Mutating a nanobody against a YCII-related protein

The target was a YCII-related domain-containing protein from Alphaproteobacteria.

Target sequence, possibly a single domain: MKKELPMIFVCPSEYLKEITADALDAHRSWLRAAVSSADVISAGRRDPATGGVIVLRAADAASAHRFLEGDPFTSGGFARYDCIGYNPTMGDLQG

Starting nanobody, numbered sequentially along the chain: QVKLQESGGGLVQPGESLTLSCAVSVRLSSLSFMGWYRQAPGKQREMVASIVSSGFTNYLDSVKGRFTVSRDNTKNTVKLQMNSLKPEDTAIYYCNALLPGSSDGKFYWGQGTQVTVSS

Predicted starting complex, target first:
Amino acid sequence: MKKELPMIFVCPSEYLKEITADALDAHRSWLRAAVSSADVISAGRRDPATGGVIVLRAADAASAHRFLEGDPFTSGGFARYDCIGYNPTMGDLQG
Amino acid sequence: QVKLQESGGGLVQPGESLTLSCAVSVRLSSLSFMGWYRQAPGKQREMVASIVSSGFTNYLDSVKGRFTVSRDNTKNTVKLQMNSLKPEDTAIYYCNALLPGSSDGKFYWGQGTQVTVSS
């Protein structure tokens, strides 16, 4: 039986203060684990670099935001995330 | 300013356990991030475990299931429980922390504690 994939959330962030080297390292360490566990599909810096984007799978918006509470950028006040959820019906991420 | 002091390091045999403690000079509830890092001779420093203010933890893949990070707010310490230790875990272990009101997100670091797992 094929299992259904959860929704996809595109989560842009805006930086609230300067990103120091230690903060970036903590963020990337968390992100590396999230990619390894397949919670995060993709992540990158925005262009222009006013923040980042994290693409993740979650059951709903509350779950996506709760997951992002694990990011040192969130807890440290370095960035604020928004989340846009959709059900992928076309393309390589189709669930 | 935030002072951190690690303790609990030592010499153990493979398969044994150690508990590291990090005493912090401010209330743990005021910290947004607390992390454990290690640096072995000739290698780059790497984060092994962390915990954020919301309680979420994060682990290096090679220590998942063996290491556990936790906070003891009554003793004002951050702990790292290290089980099933291997010679590759030999390193100086450091704790660090972030105080969210500090100037531009500066992290504070301890001096480190040596963990040696004999082969």
């Amino acid at each position: 039986m094929k299992k259904e994939l959860p929704m996809i959330f595109v989560c842009p962030s805006e930086y609230l203060k300067e990103i120091t080297a230690d903060a970036l390292d903590a963020h990337r360490s968390w992100l590396r684990a999230a990619v390894s566990s397949a919670d995060v599909i993709s992540a990158g810096r925005r262009d222009p670099a006013t923040g980042g984007v994290i693409v993740l799978r979650a059951a709903d918006a509350a779950s996506a935001h709760r997951f992002l509470e694990g990011d040192p950028f969130t807890s440290g006040g370095f960035a604020r995330y928004d989340c846009i959820g959709y059900n992928p019906t076309m393309g390589d991420l189709q669930g | 300013q935030v002072k951190l002091q690690e303790s609990g390091g030592g010499l153990v045999q493979p398969g044994e356990s150690l508990t590291l403690s990090c005493a912090v000079s401010v209330r743990l509830s005021s910290l947004s991030f607390m992390g454990w890092y290690r640096q072995a001779p000739g290698k780059q420093r790497e984060m092994v475990a962390s915990i954020v203010s919301s309680g979420f933890t994060n682990y290096l893949d090679s220590v998942k299931g063996r290491f556990t990070v936790s906070r003891d707010n009554t003793k004002n310490t951050v702990k790292l429980q290290m089980n099933s230790l291997k010679p590759e875990d030999t390193a100086i272990y450091y704790c660090n922390a972030l105080l969210p009101g500090s100037s531009d997100g500066k992290f504070y670091w301890g001096q480190g504690t040596q963990v040696t797992v004999s082969s």

All structures and rankings here are computer predictions of binding, and none was measured.

Trial 1 gave the nanobody alanine in place of Phe56 in CDR2, and phenylalanine and aspartate in place of Asp104 and Gly105 in CDR3. On the target, Phe56 had lain against Arg66, Glu69 and Gly70, while Asp104 grazed Thr20 and the Gly105 backbone hydrogen-bonded to it. The variant ranked far lower than the starting design, which remained the incumbent. No reliable pose emerged; losing the ring or crowding the glycine site could have been responsible.

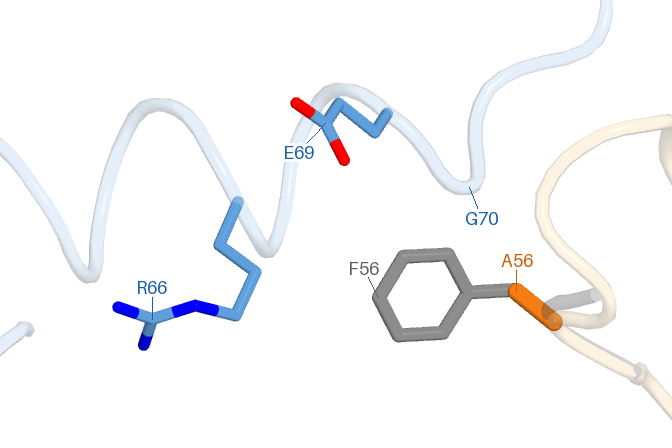
Alanine in place of Phe56, overlaid on the earlier pose near target Arg66, Glu69 and Gly70, with the old side chain gray, the new orange and the target blue. The close-ups each come from a single predicted structure, whose polar contacts are dashed; the text follows the consensus of the predictions, so the two can differ.

Trial 2 put arginine in place of Tyr59, which brushed the target's Ala33, and asparagine in place of Gly105, the partner of its Thr20. This design ranked lower. Arg59 stayed peripheral, while Asn105 hydrogen-bonded to target Lys17 and touched Phe78. The new contacts did not explain the drop, though the loop may have needed glycine's flexibility.

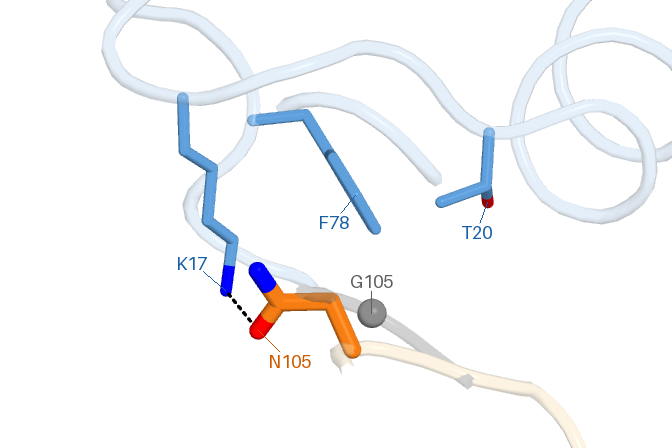
Asparagine in place of Gly105, with target Lys17, Thr20 and Phe78.

Trial 3 introduced aspartate in place of Asn58 in CDR2 and arginine in place of Gly101 in CDR3. Asn58 had bonded to the backbone of the target's Ser29 and rested on Trp30; Gly101 had no lasting contact. The pair ranked higher and was carried forward as the incumbent. In a shifted pose, Asp58 hydrogen-bonded to target Ser29 and formed a salt bridge with Arg32, while Arg101 lay against target Gly77 and made a backbone-to-backbone bond with Ser75. The nanobody's Ser50 also gained a bond to target Ser29. Charge pairing plausibly helped, but neither mutation was tested alone.

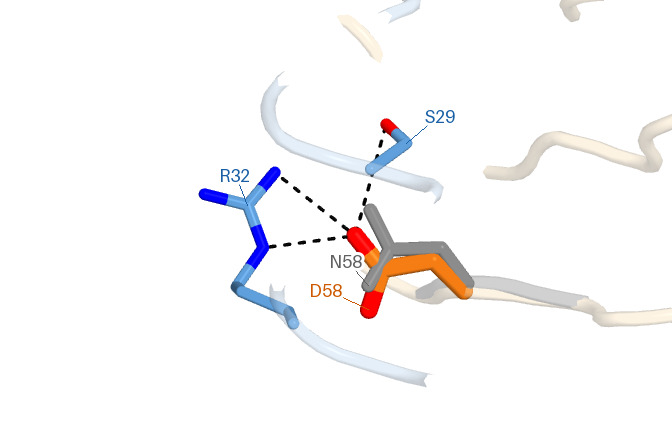
Aspartate in place of Asn58, with the old binder overlaid on the new pose beside target Ser29 and Arg32.

Trial 4 tried tryptophan in place of Val52 and isoleucine in place of Gly105. Val52 sat against the target's Trp30 and Pro72, and the Gly105 backbone now bonded to its Lys17. The ranking fell far lower, with no dependable pose. Both mutations added considerable bulk where there may have been little room.

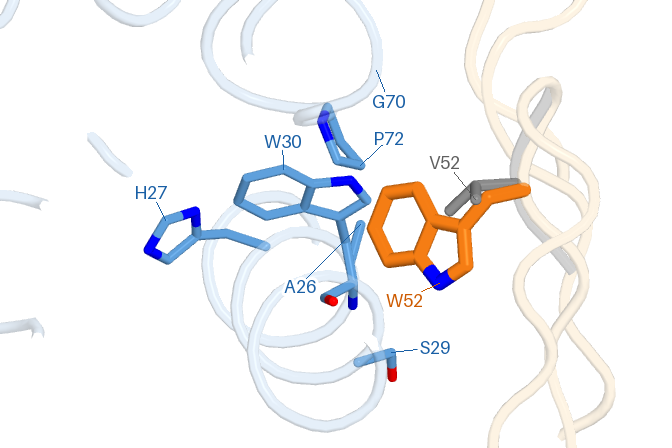
Tryptophan in place of Val52, overlaid on the earlier pose near target Trp30 and Pro72.

Trial 5 placed valine in place of Leu98 and leucine in place of Phe107, both in CDR3. Leu98 covered the target's Pro72, Gly76 and Phe78, and Phe107 its Asp22, Ala23, Ala26 and Phe78. The result ranked far lower and could not be confidently positioned. Both replacements were hydrophobic but smaller, suggesting that the surface around target Phe78 required a close fit as well as nonpolar chemistry.

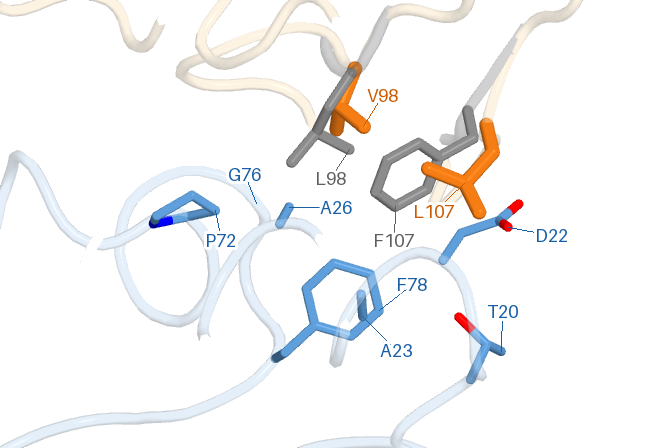
Leucine and valine in place of Phe107 and Leu98, overlaid on the earlier pose near target Ala26, Pro72 and Phe78.

Trial 6 combined tyrosine in place of Phe33 in CDR1, tryptophan in place of Val52 and tyrosine in place of Asn96. Phe33 and Val52 shared the target's Pro72, also touching Ala26 and Trp30 respectively, while Asn96 skimmed its Asp22. This combination ranked far lower and yielded no trustworthy pose. Trp52 was again a suspect, although any of the enlarged side chains could have caused crowding.

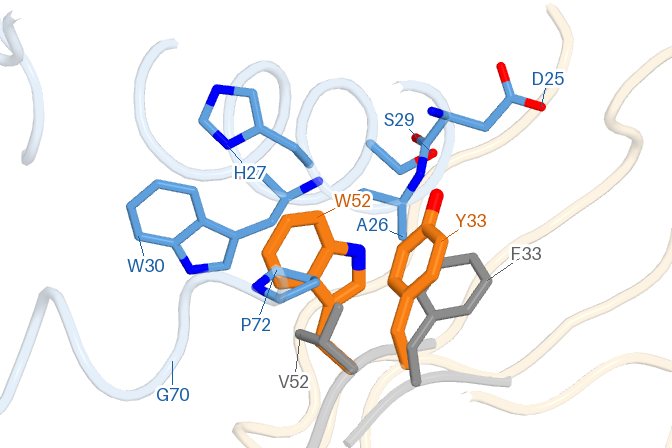
Tryptophan and tyrosine in place of Val52 and Phe33, overlaid on the earlier pose near target Ala26, Trp30 and Pro72.

Trial 7 used threonine in place of Ser32, isoleucine in place of Phe56 and phenylalanine in place of Leu98. Ser32 hydrogen-bonded to the target's Ser75, Phe56 now lay on its Trp30, Ala33, Ala34 and Phe67, and Leu98 met its Pro72, Gly76 and Phe78. The variant came out far lower, its placement uncertain. With trial 5, this hinted that position 98 suited neither a smaller nor a larger residue.

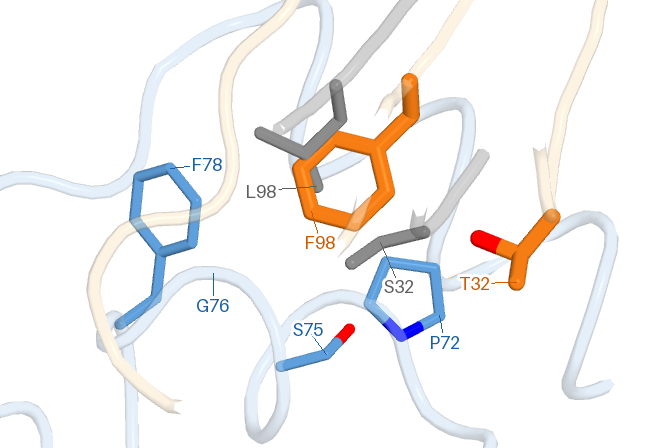
Phenylalanine and threonine in place of Leu98 and Ser32, with target Pro72, Ser75, Gly76 and Phe78.

Trial 8 brought isoleucine in place of Leu31, leucine in place of Phe56 and serine in place of Asp104. Leu31 had no steady contact, Phe56 covered the patch around the target's Trp30 and Ala33, and Asp104 grazed its Lys17. The design ranked higher and became the incumbent, with all three mutations retained. Leu56 touched only target Ala33, Ile31 and Ser104 made no persistent contact, and the framework's Met47 regained contact with target Ser29. The contacts offered no clear reason for the gain, but an aromatic ring at 56 was evidently dispensable here.

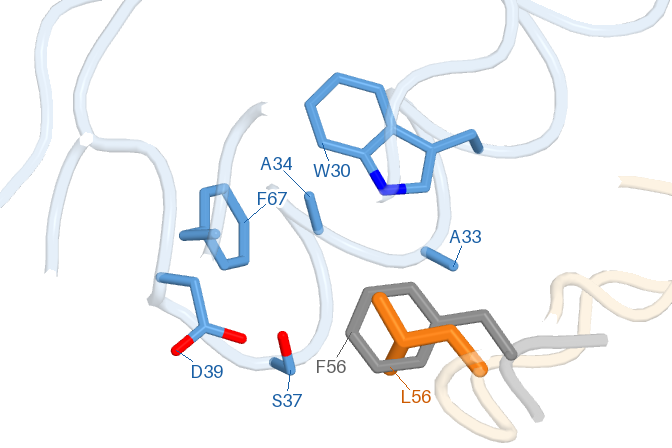
Leucine in place of Phe56, with target Trp30, Ala33, Ala34 and Phe67.

Trial 9 put threonine in place of Ser32 and aspartates in place of Leu56 and Leu99. These had respectively bonded to the target's Ser75, rested on Ala33 and brushed Gly76. The variant ranked lower. Thr32 kept the hydrogen bond, but Asp56 came close to the target's Asp39, and Asp99 found no partner. The nanobody's Arg101 and Gly105 lost their contacts, although its Ser104 picked up target Lys17. Repulsion between like charges and a disturbed CDR3 were both plausible costs.

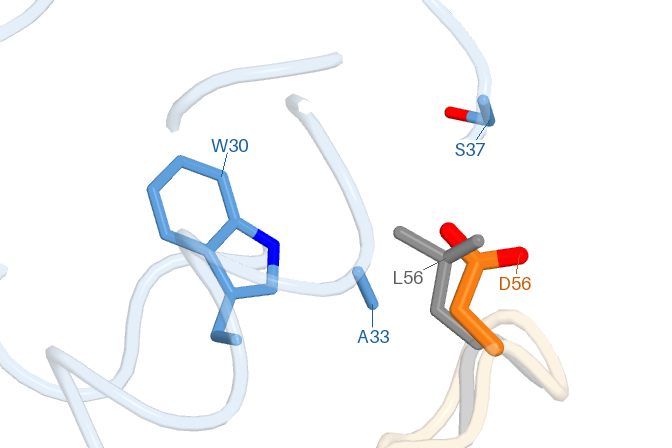
Aspartate in place of Leu56, with target Trp30, Ala33 and Ser37.

Trial 10 tested tyrosine in place of Phe33, asparagine in place of Leu56 and tryptophan in place of Phe107. On the target, Phe33 touched Ala26 and Pro72, Leu56 touched Ala33, and Phe107 stretched from Asp22 to Phe78. The design placed far lower. Asn56 still met target Ala33, but Tyr33 lost Pro72 and Trp107 lost Phe78. The nanobody's Met47 and Gly105 also disengaged. The larger, more polar rings may have seated poorly on the nonpolar surface.

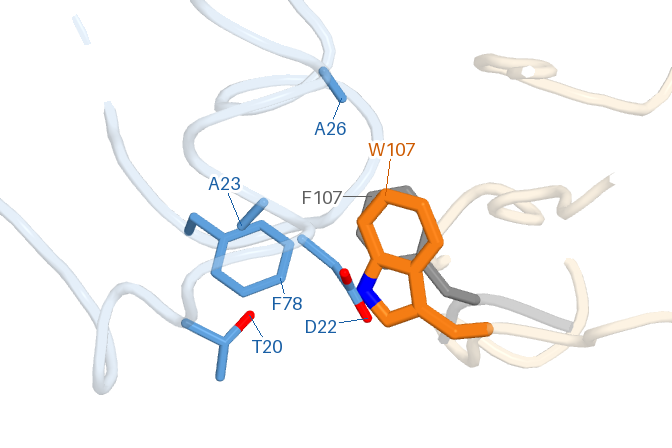
Tryptophan in place of Phe107, with target Asp22, Ala23, Ala26 and Phe78.

Trial 11 paired aspartate in place of Gly105, whose backbone held the target's Lys17, with isoleucine in place of Phe107, the ring beside its Ala23, Ala26 and Phe78. It ranked far lower, without a convincing pose. A branched side chain probably could not reproduce the ring's flat surface, and any attraction between Asp105 and target Lys17 failed to compensate.

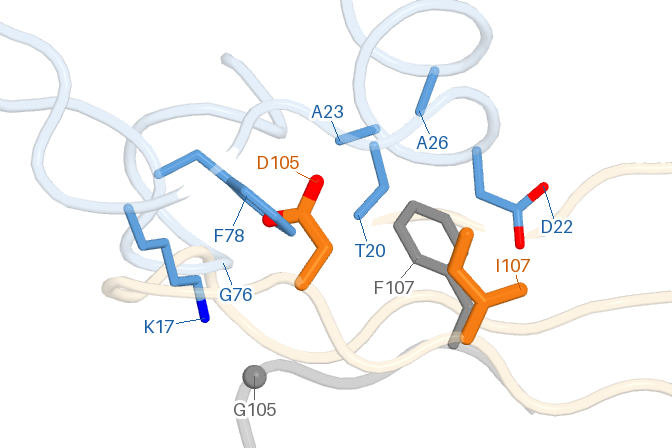
Isoleucine and aspartate in place of Phe107 and Gly105, overlaid on the earlier pose near target Lys17, Ala26 and Phe78.

Trial 12 had valine in place of Leu99, which skimmed the target's Gly76, and alanine in place of Gly105, bonded to its Lys17. The ranking was lower. Val99 made no steady contact, Ala105 traded the Lys17 bond for contact with target Gly76, and the nanobody's Arg101 released target Ser75 and Gly77. Even a methyl group at 105 may have rearranged the loop, though Arg101 had also let go when Leu99 changed in trial 9.

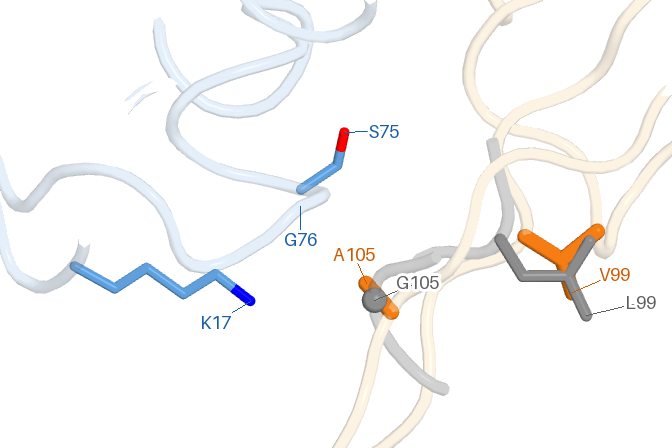
Alanine and valine in place of Gly105 and Leu99, with target Lys17, Ser75 and Gly76.

Trial 13 introduced threonine in place of Asp58, glutamine in place of Leu98 and valine in place of Arg101. The old residues engaged the target's Ser29 and Arg32, its patch around Phe78, and its Ser75 and Gly77, respectively. This variant ranked far lower and had no reliable pose. Removing the salt bridge while putting a polar amide on a hydrophobic patch likely cost too much.

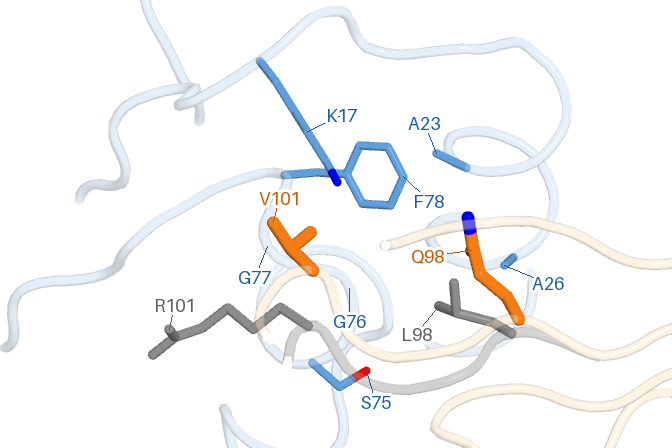
Valine and glutamine in place of Arg101 and Leu98, overlaid on the earlier pose near target Ser75, Gly77 and Phe78.

Trial 14 set glycine in place of Phe33, leucine in place of Asp58 and proline in place of Phe107. Both rings had rested on the target's Ala26, and Asp58 had paired with its Arg32. The design dropped far lower, with no credible placement. Two aromatic surfaces and a charge disappeared together, so the causes could not be separated.

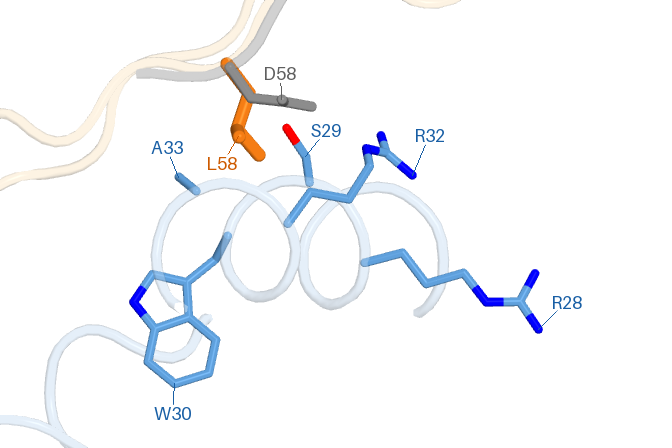
Leucine in place of Asp58, overlaid on the earlier pose near target Ser29 and Arg32.

Trial 15 tried tyrosine in place of Ser32, the partner of the target's Ser75, and asparagine in place of Phe107, which covered its Ala23, Ala26 and Phe78. These mutations ranked far lower and left the pose unresolved. Tyrosine may have been too long for serine's bond, and asparagine too small and polar to replace the ring.

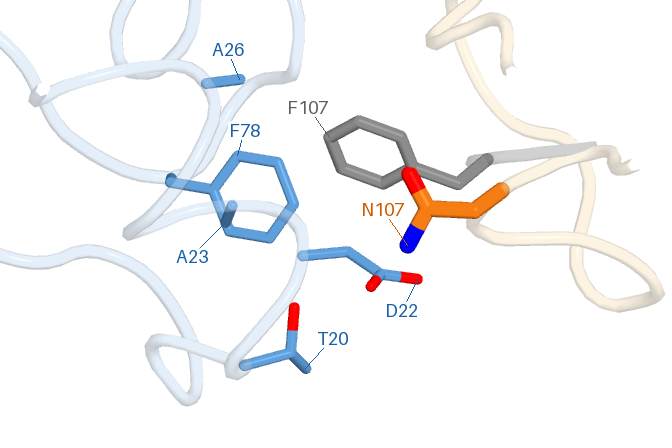
Asparagine in place of Phe107, overlaid on the earlier pose near target Ala23, Ala26 and Phe78.

Trial 16 used arginine in place of Thr57, which brushed the target's Ala33, and serine in place of Gly105, which held its Lys17. The variant ranked lower. Arg57 remained marginal, and Ser105 bonded to the backbone of target Gly76 instead of Lys17. As with asparagine and alanine, new contacts at 105 brought no net gain, consistent with a loop that favored glycine.

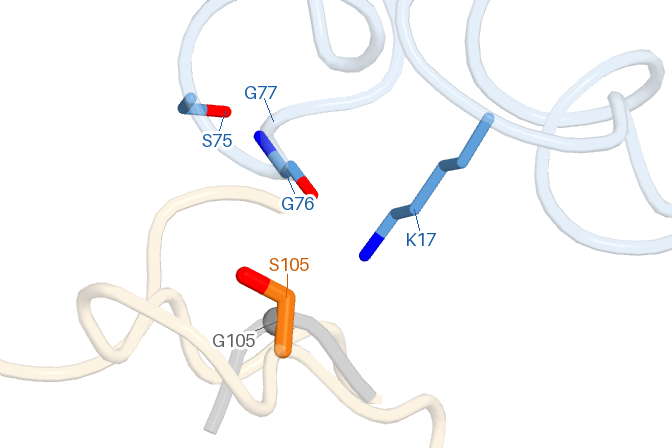
Serine in place of Gly105, with target Lys17 and Gly76.

Trial 17 put isoleucine in place of Asp58, bound to the target's Ser29 and Arg32, and asparagine in place of Pro100, which grazed its Ser75. The outcome was a far lower ranking. The pose shifted, with Ile58 lying on target Trp30, Ala33 and Ala34 and Asn100 making no lasting contact. The nanobody's Phe33 left target Ala26, and its Tyr37 lost a bond to target Asp25, which paired with framework Arg45 instead. This suggested that Asp58 had helped fix the binder's orientation.

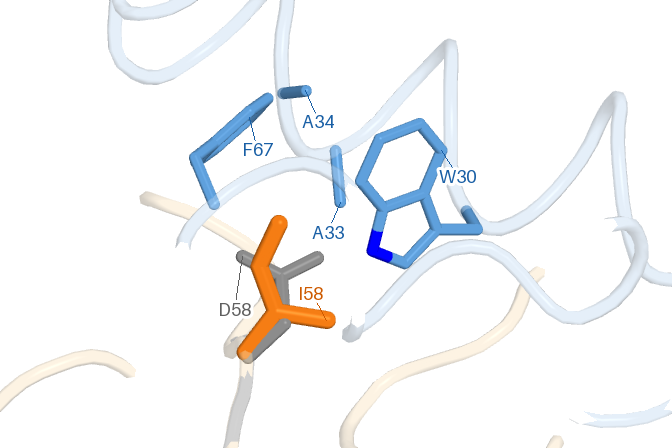
Isoleucine in place of Asp58, with the old binder overlaid on the new pose beside target Trp30, Ala33 and Ala34.

Trial 18 combined isoleucine in place of Leu56, next to the target's Ala33, with arginine in place of Phe107, against its Asp22, Ala23, Ala26 and Phe78. It ranked far lower, and no dependable pose was found. Although target Asp22 offered an opposite charge, arginine was probably a poor match for the otherwise nonpolar site.

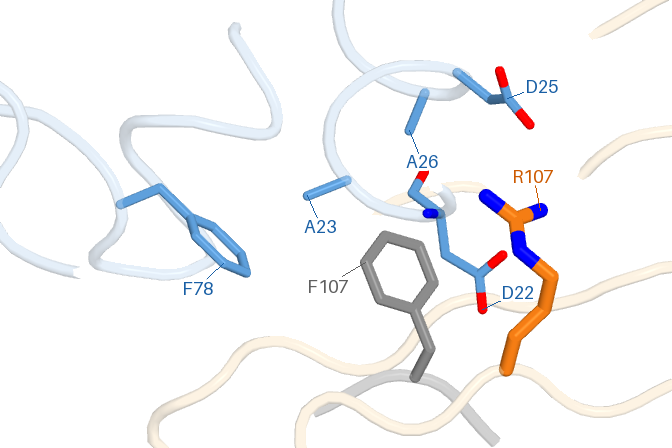
Arginine in place of Phe107, with target Asp22, Ala23, Ala26 and Phe78.

The best design was the incumbent from trial 8, carrying Ile31, Leu56, Asp58, Arg101 and Ser104. It ranked far higher than the start and had a confidently predicted interface.

Final sequence: QVKLQESGGGLVQPGESLTLSCAVSVRLSSISFMGWYRQAPGKQREMVASIVSSGLTDYLDSVKGRFTVSRDNTKNTVKLQMNSLKPEDTAIYYCNALLPRSSSGKFYWGQGTQVTVSS

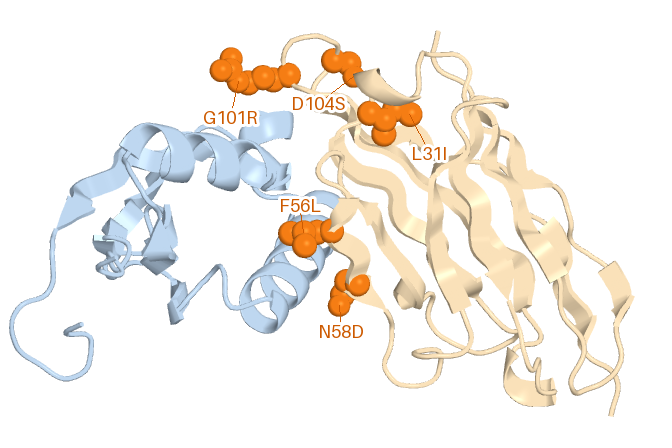
The final complex, with the target pale blue, the binder pale orange and side chains that differ from the start as orange spheres.

Mutations always came in groups, so preferences at single positions were inferences. The predictions favored covering the target's Ala23, Ala26, Pro72 and Phe78 with closely fitted hydrophobic residues: phenylalanine at nanobody positions 33 and 107 and leucine at 98. They also favored a compact Val52 against target Trp30 and Leu56 against target Ala33.

Around that core, the preferred polar contacts were Asp58 with target Ser29 and Arg32, a small hydroxyl at 32 and the Arg101 backbone with target Ser75, and the Gly105 backbone with target Lys17. Framework Tyr37 and Trp109 added bonds to target Asp25 and Asp22. The predictions argued against resizing the hydrophobic core, putting tryptophan at 52, removing the negative charge at 58, placing one at 56 near target Asp39, or adding any of the tested side chains at 105.